# Side-chain substitutions in a minibinder against an S100 protein

Target, protein S100 from Acanthomorphata (possibly a single domain): MTELEKCMESLISTFHRYAEAGGDGNTLSKKELKKLLENELPSFLKAQNNPKLVDWMMKDLDLNKDDKLDFEEFLPLIVGLSLACEKCYVRTQKKGKK

Starting minibinder, 86 residues: GFARALRLARELEDKMEDAIEDDEYSFDDILEDGLDIVEEIGEALEEDLDAYRRERFVRFLRVVVYAALLVMYPIIRAERRAAQSQ

Predicted complex (target, then binder):
Amino acid sequence: MTELEKCMESLISTFHRYAEAGGDGNTLSKKELKKLLENELPSFLKAQNNPKLVDWMMKDLDLNKDDKLDFEEFLPLIVGLSLACEKCYVRTQKKGKK
Amino acid sequence: GFARALRLARELEDKMEDAIEDDEYSFDDILEDGLDIVEEIGEALEEDLDAYRRERFVRFLRVVVYAALLVMYPIIRAERRAAQSQ
Repeated sequence: MTELEKCMESLISTFHRYAEAGGDGNTLSKKELKKLLENELPSFLKAQNNPKLVDWMMKDLDLNKDDKLDFEEFLPLIVGLSLACEKCYVRTQKKGKK
Repeated sequence: GFARALRLARELEDKMEDAIEDDEYSFDDILEDGLDIVEEIGEALEEDLDAYRRERFVRFLRVVVYAALLVMYPIIRAERRAAQSQ
């Protein structure tokens, strides 16, 4: 299994680890999204004090307004996180190339 | 139009990065400014996208702003503190 395939598998398994059990077993509630962020991305949440941030994320991600996210609805969050990480990586490369 | 939307997107990127480097701006200040620019992008596209697609795009951009700030704020602020200690 390639490194990229391992990354995709890990992302998917992480999502499902937090998703609610049930008939679908494939959706996150707001509580579960918050728990995912707290456990998997703790450094980032601790750096700010906006108690409504997760509420706003959930509202904008939840396209069908059923107060749950399927994997497709979860992906824009991953896009945003990835873009920000890439920008920080590029900043480090610019400073390190002297 | 798309030209204005592209200018605003570039402004969003630059403004967030610059604001994070200024210690006087809080996380919430930077977030509010970023979301205001996202709203302007939506307005710039009013004649280019129908209401449904515009709303979905604006919601997508807001999520990108939330996530980007969540990552960039602590990292850039830590870099500034390290640079100031040298």

The mostly helical site includes a hydrophobic surface formed by target F44, L53, W56, M57, L81 and A84, flanked by acidic D60 and by basic K87 and R91. Binder helix 3 lies across it, with helices 1 and 2 contributing at the edges. All structures and binding effects here are computed, not measured. Each candidate is compared with the template, the best design so far.

## D28A/I76V

Binder D28 hydrogen-bonds to target N50, and I76 rests against target R91. The predicted effect of shortening both is negative. A28 loses its contact, V76 only grazes R91, and the salt bridge from binder E17 to R91 disappears. The smaller side chains probably fall short of their partners.

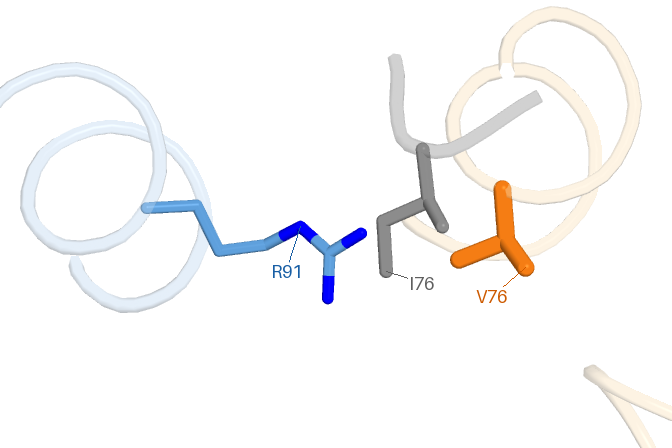
I76V beside target R91, with the old side chain gray, the new one orange and target residues blue. Each close-up shows one of several predicted models, with close polar atoms joined by dashes; only those that persist from model to model count as bonds in the text.

## E47G/L70I

Binder E47 lies off the interface, while L70 contacts target F44 and L45. This candidate is predicted to diminish binding. I70 nevertheless extends its reach to target L53 and M57, so the cost may come from flexible glycine destabilizing helix 2.

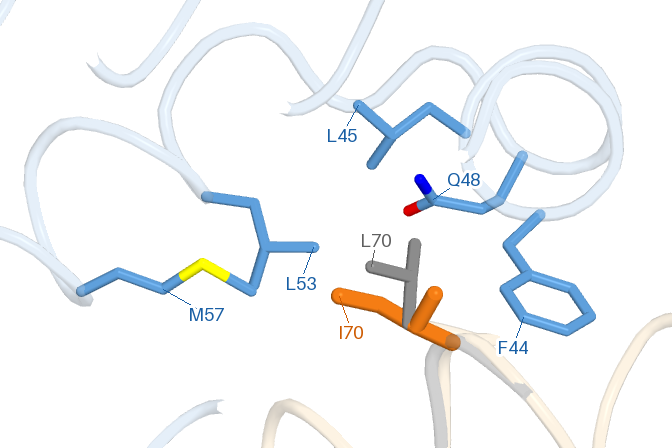
L70I with target F44, L45, L53 and M57.

## E13D/F27L/L31V/R59W

Binder E13 pairs with target K87, F27 meets target Q48 and L53, L31 meets target W56, and R59 hydrogen-bonds to the target backbone at K59, D60 and D62. The predicted effect is strongly negative. D13 keeps the salt bridge, but L27 and V31 largely withdraw. W59 gains contacts around target L63 and P76, yet bonds only to D60. Looser helix 2 packing and lost hydrogen bonds may both contribute.

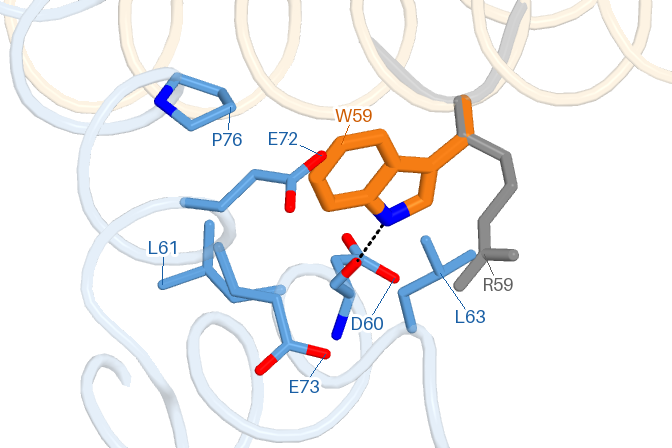
R59W near target D60, L63, E73 and P76, with the old binder laid onto the new pose.

## E21L/F27W/A67V/E79H

Binder E21 and E79 form salt bridges with target R91, and E79 also with K95. F27 contacts target Q48 and L53, and A67 sits against target G80 and L81. Together, the substitutions are predicted to diminish binding sharply. No reliable binding mode emerges, so the loss of acids near R91 is only one possible cause.

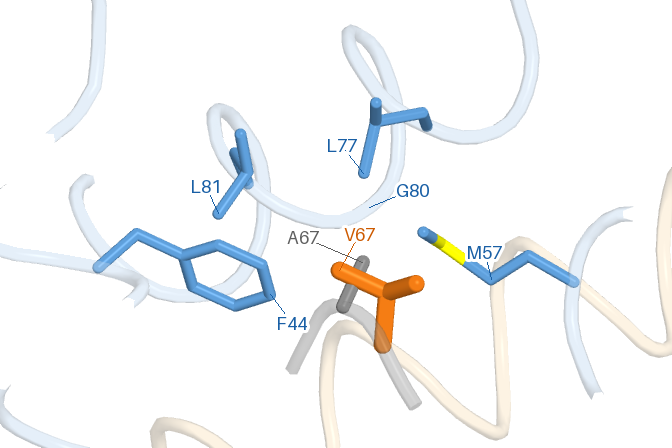
A67V with target L77, G80 and L81.

## V71T/I76E

Binder V71 nestles among target F44, L81, A84 and C85, and I76 contacts target R91. The predicted effect is large and negative. The complex cannot be modelled with confidence, but a hydroxyl at position 71 plausibly suits these nonpolar surroundings poorly.

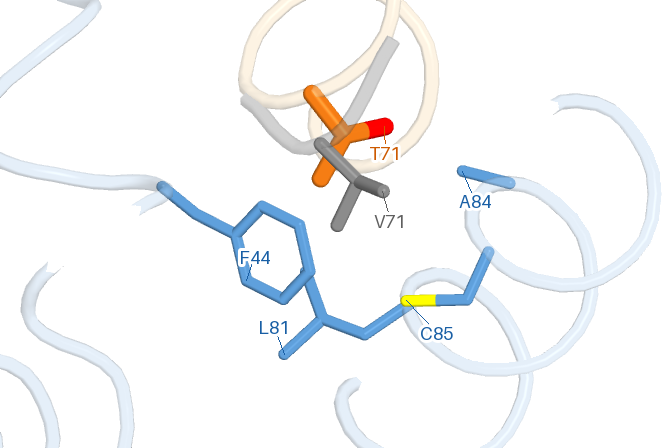
V71T among target F44, L81, A84 and C85.

## K15R/D28N/Q84A

Of these binder residues, only D28 engages the target, at N50. Predicted binding is essentially unchanged, and the template stays. N28 preserves the hydrogen bond, suggesting that it needs no negative charge.

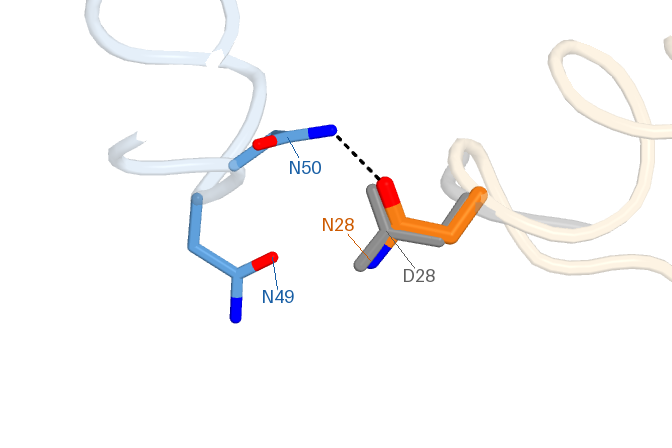
D28N near target N49 and N50.

## E17A/R62H

Binder E17 forms salt bridges with target K87 and R91, as R62 does with target D60. Replacing both is predicted to diminish binding greatly. A17 makes no lasting contact, and H62 offers D60 a hydrogen bond in place of the ion pair. Lost charge complementarity at both ends of the site is the likely reason.

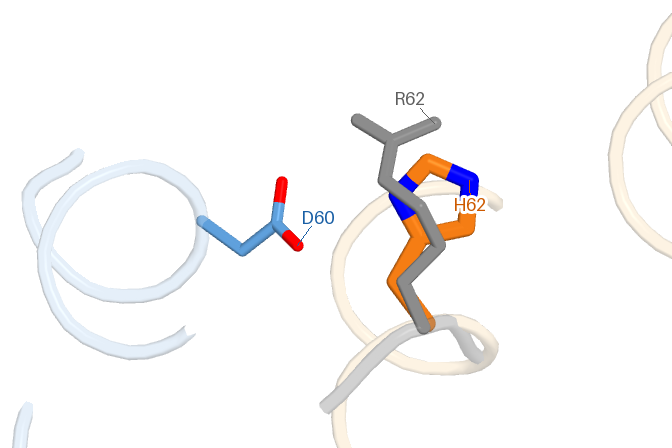
R62H beside target D60.

## E21I/V71L/I75V/E79A

Binder E21 and E79 pair with target R91, V71 sits by target A84 and C85, and I75 contacts target F44 and C88. The predicted effect is again strongly negative. The binder's placement becomes uncertain, perhaps because R91 loses acidic partners or leucine crowds position 71.

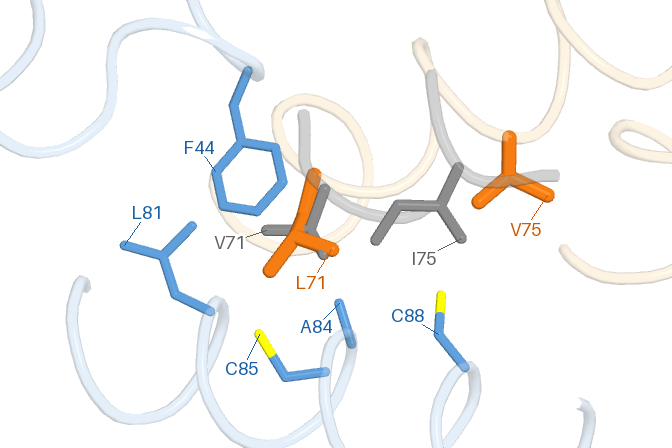
V71L and I75V with target F44, L81, A84, C85 and C88.

## E13L/L70I

Binder E13 pairs with target K87, and L70 lies against target F44 and L45. This pair is predicted to boost binding and becomes the template. L13 meets target L83, while binder D14 takes over the K87 salt bridge. I70 again reaches target L53 and M57. Wider hydrophobic coverage with charge pairing intact probably helps, although neither substitution is tested alone.

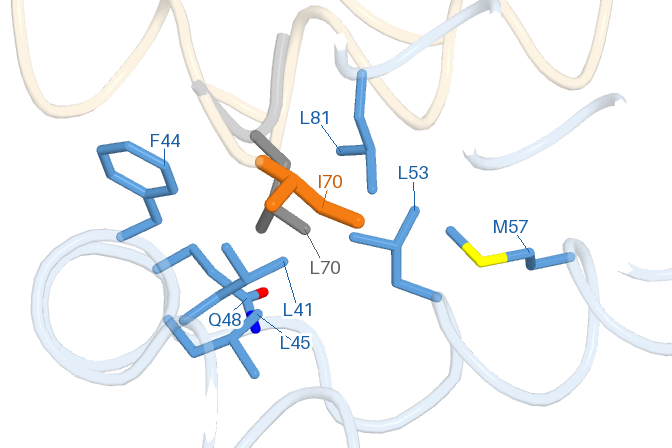
L70I with target F44, L45, L53, M57 and L81.

## L13Q/F27Y

In the new template, binder L13 contacts target L83, and F27 contacts target Q48 and N50. Here the predicted effect is negative. Q13 still touches L83, and Y27 adds a hydrogen bond to Q48. That bond may not repay the cost of setting a polar amide against leucine.

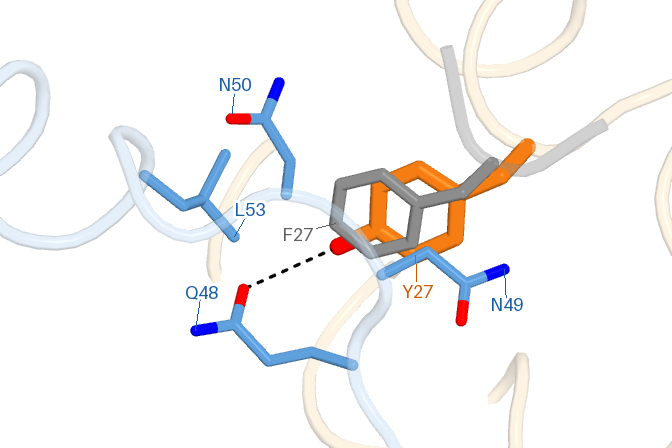
F27Y near target Q48, N49, N50 and L53.

## A9R/E21L/F60L/E79Y

Binder A9 brushes target L83, F60 contacts target V79, and E21 and E79 pair with target R91. The combination is predicted to diminish binding. R9 makes no stable contact, and L60 shifts to target P76. L21 and Y79 lean against R91 but cannot balance its charge, which likely contributes to the loss.

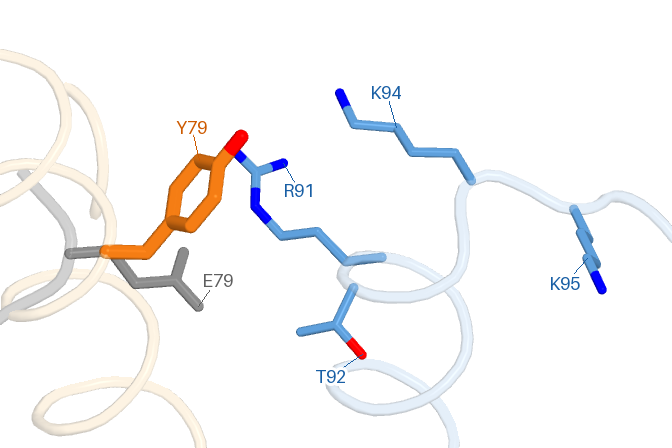
E79Y near target R91, T92, K94 and K95.

## D14R/R59Y/Y66M

Binder D14 pairs with target K87, and R59 now only skims the target around D60. Y66 covers target L53, W56 and M57 and hydrogen-bonds to D60. A large negative effect is predicted. With no dependable pose, the causes are speculative: R14 could repel K87, and methionine lacks tyrosine's ring and hydroxyl.

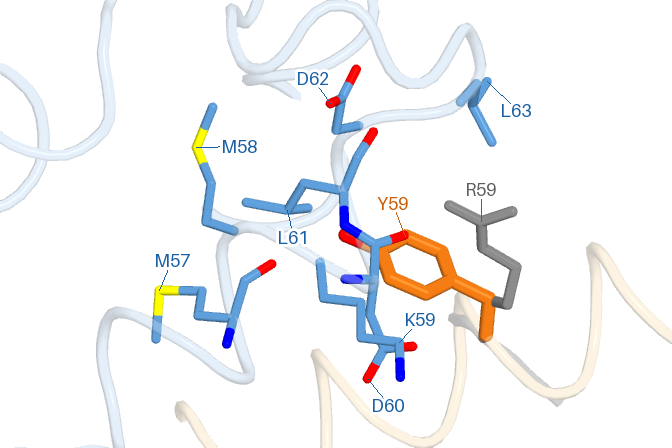
R59Y near target K59, D60, D62 and L63, with the variant laid onto the earlier design's pose.

## A68R/I70W/V71S/M72V

Binder A68, V71 and M72 cluster around target A84, with M72 extending to K87 and C88, while I70 occupies the target's F44 patch. These substitutions are predicted to diminish binding severely. The modelled docking is unreliable. Changing bulk and polarity throughout this central stretch probably disrupts its fit.

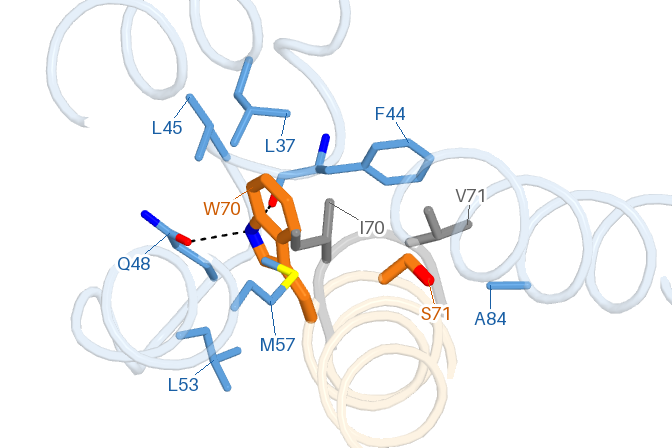
I70W and V71S with target F44, L45, L53, M57 and A84.

## Y66L/P74W

Binder Y66 spans target L53, W56, M57 and D60, and P74 touches target A47. The predicted effect is strongly negative. L66 retains W56 and M57 but loses L53 and the D60 hydrogen bond, while W74 scarcely reaches A47. Tyrosine appears suited to joining the hydrophobic patch to its acidic edge, though replacing proline may also reshape the helix.

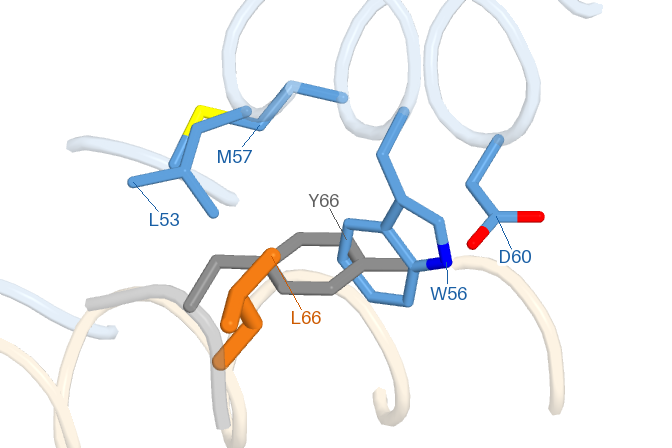
Y66L with target L53, W56, M57 and D60.

## D28N/L69G/I75T

Binder D28 now only brushes target N50, L69 has no stable target contact, and I75 meets target F44 and C88. The predicted effect is positive, and all three substitutions carry forward. N28 restores the N50 hydrogen bond, and T75 keeps only C88. The backbone of binder I70 gains a hydrogen bond to target S43, suggesting that helix 3 settles differently. The individual contributions remain unresolved.

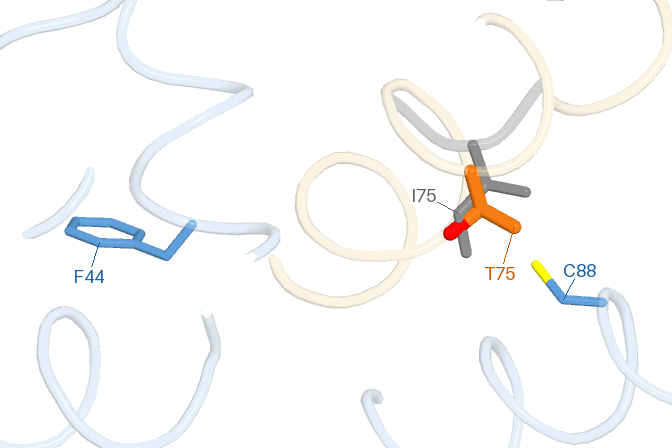
I75T with target F44 and C88.

## E46R/A51P/F57M/A67T

Binder E46, A51 and F57 lie off the interface, while A67 contacts target G80 and L81. This set is predicted to boost binding and becomes the template. T67 keeps those contacts and hydrogen-bonds to the backbone of G80, which has no side chain to obstruct it. That bond is a plausible benefit, but the other substitutions could act through the binder's fold.

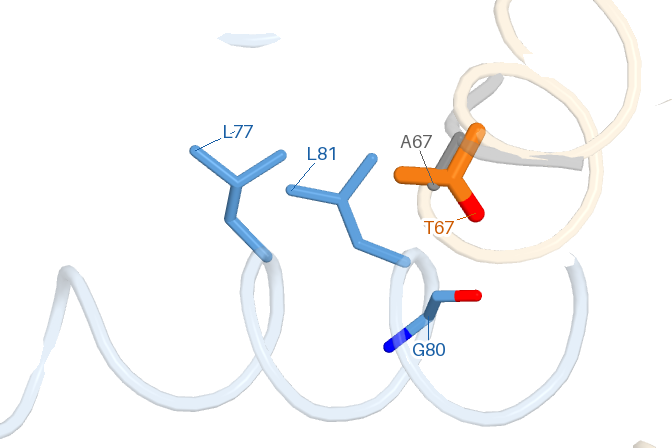
A67T with target L77, G80 and L81.

## K15R/Y25L

Neither binder K15 nor the loop residue Y25 consistently touches the target. The predicted effect is neutral, and the template is retained. Both replacements also stay off the interface, which probably explains the result.

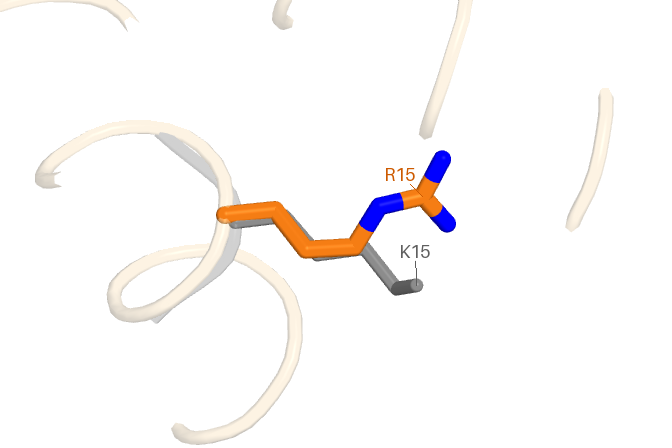
K15R, with no target residue close enough to be drawn.

## F60Y/A68E/I76M

Binder F60 contacts target V79, A68 grazes target A84, and I76 rests against target R91. The candidate is predicted to diminish binding markedly. Y60 shifts to target P76, and M76 keeps R91. E68 pairs with target K87, but binder D14 loses that partner and L13 leaves target L83. The new salt bridge may therefore come at the expense of helix 1.

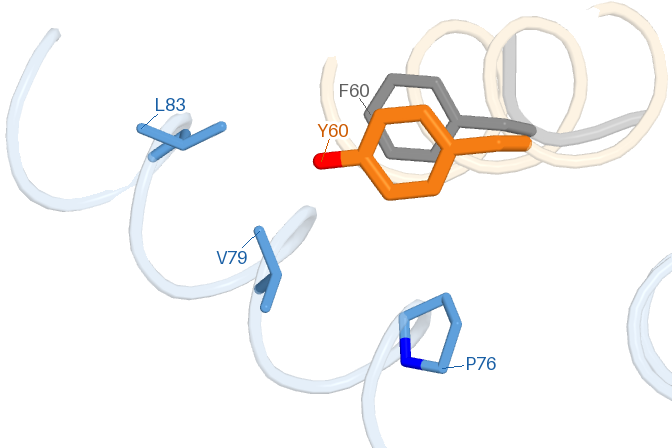
F60Y near target P76, V79 and L83.

## Final design

The best design overall is the candidate that adds E46R/A51P/F57M/A67T: GFARALRLARELLDKMEDAIEDDEYSFNDILEDGLDIVEEIGEALREDLDPYRRERMVRFLRVVVYTAGIVMYPTIRAERRAAQSQ

It also inherits E13L/L70I and D28N/L69G/I75T. Its interface is modelled with confidence, and its predicted binding is far better than that of the starting design.

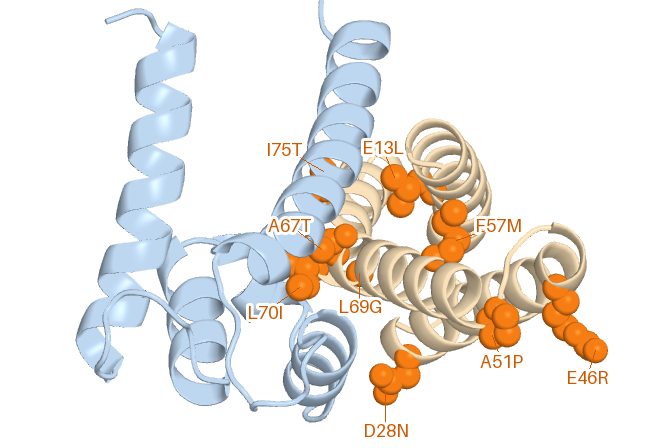
The final complex, with the target pale blue, the binder pale orange and side chains that differ from the start as orange spheres.

## What the predictions favor

Because substitutions come in groups, preferences at single positions are inferences. At the center, the predictions favor a helix 3 that fits the hydrophobic surface closely: binder Y66 across target L53, W56 and M57 with its hydroxyl at D60, I70 against target F44 and L53, and compact, nonpolar V71 against target A84 and C85. Binder M72 and I76 extend the contact toward target C88 and R91. Threonine is accommodated at binder position 67, bonding to the target G80 backbone, and at 75, beside target C88.

At the edges, they favor complementary charges: acids at binder positions 14, 17, 21 and 79 for target K87 and R91, and arginines at 59 and 62 near target D60. Leucine at binder position 13 suits target L83, while F27 and hydrogen-bonding N28 hold the region around target N50.

The predictions argue against removing the acids around target R91, replacing binder Y66 with a nonaromatic residue, or making binder V71 larger or polar. A new hydrogen bond or salt bridge is not enough on its own, particularly when established contacts are lost with it.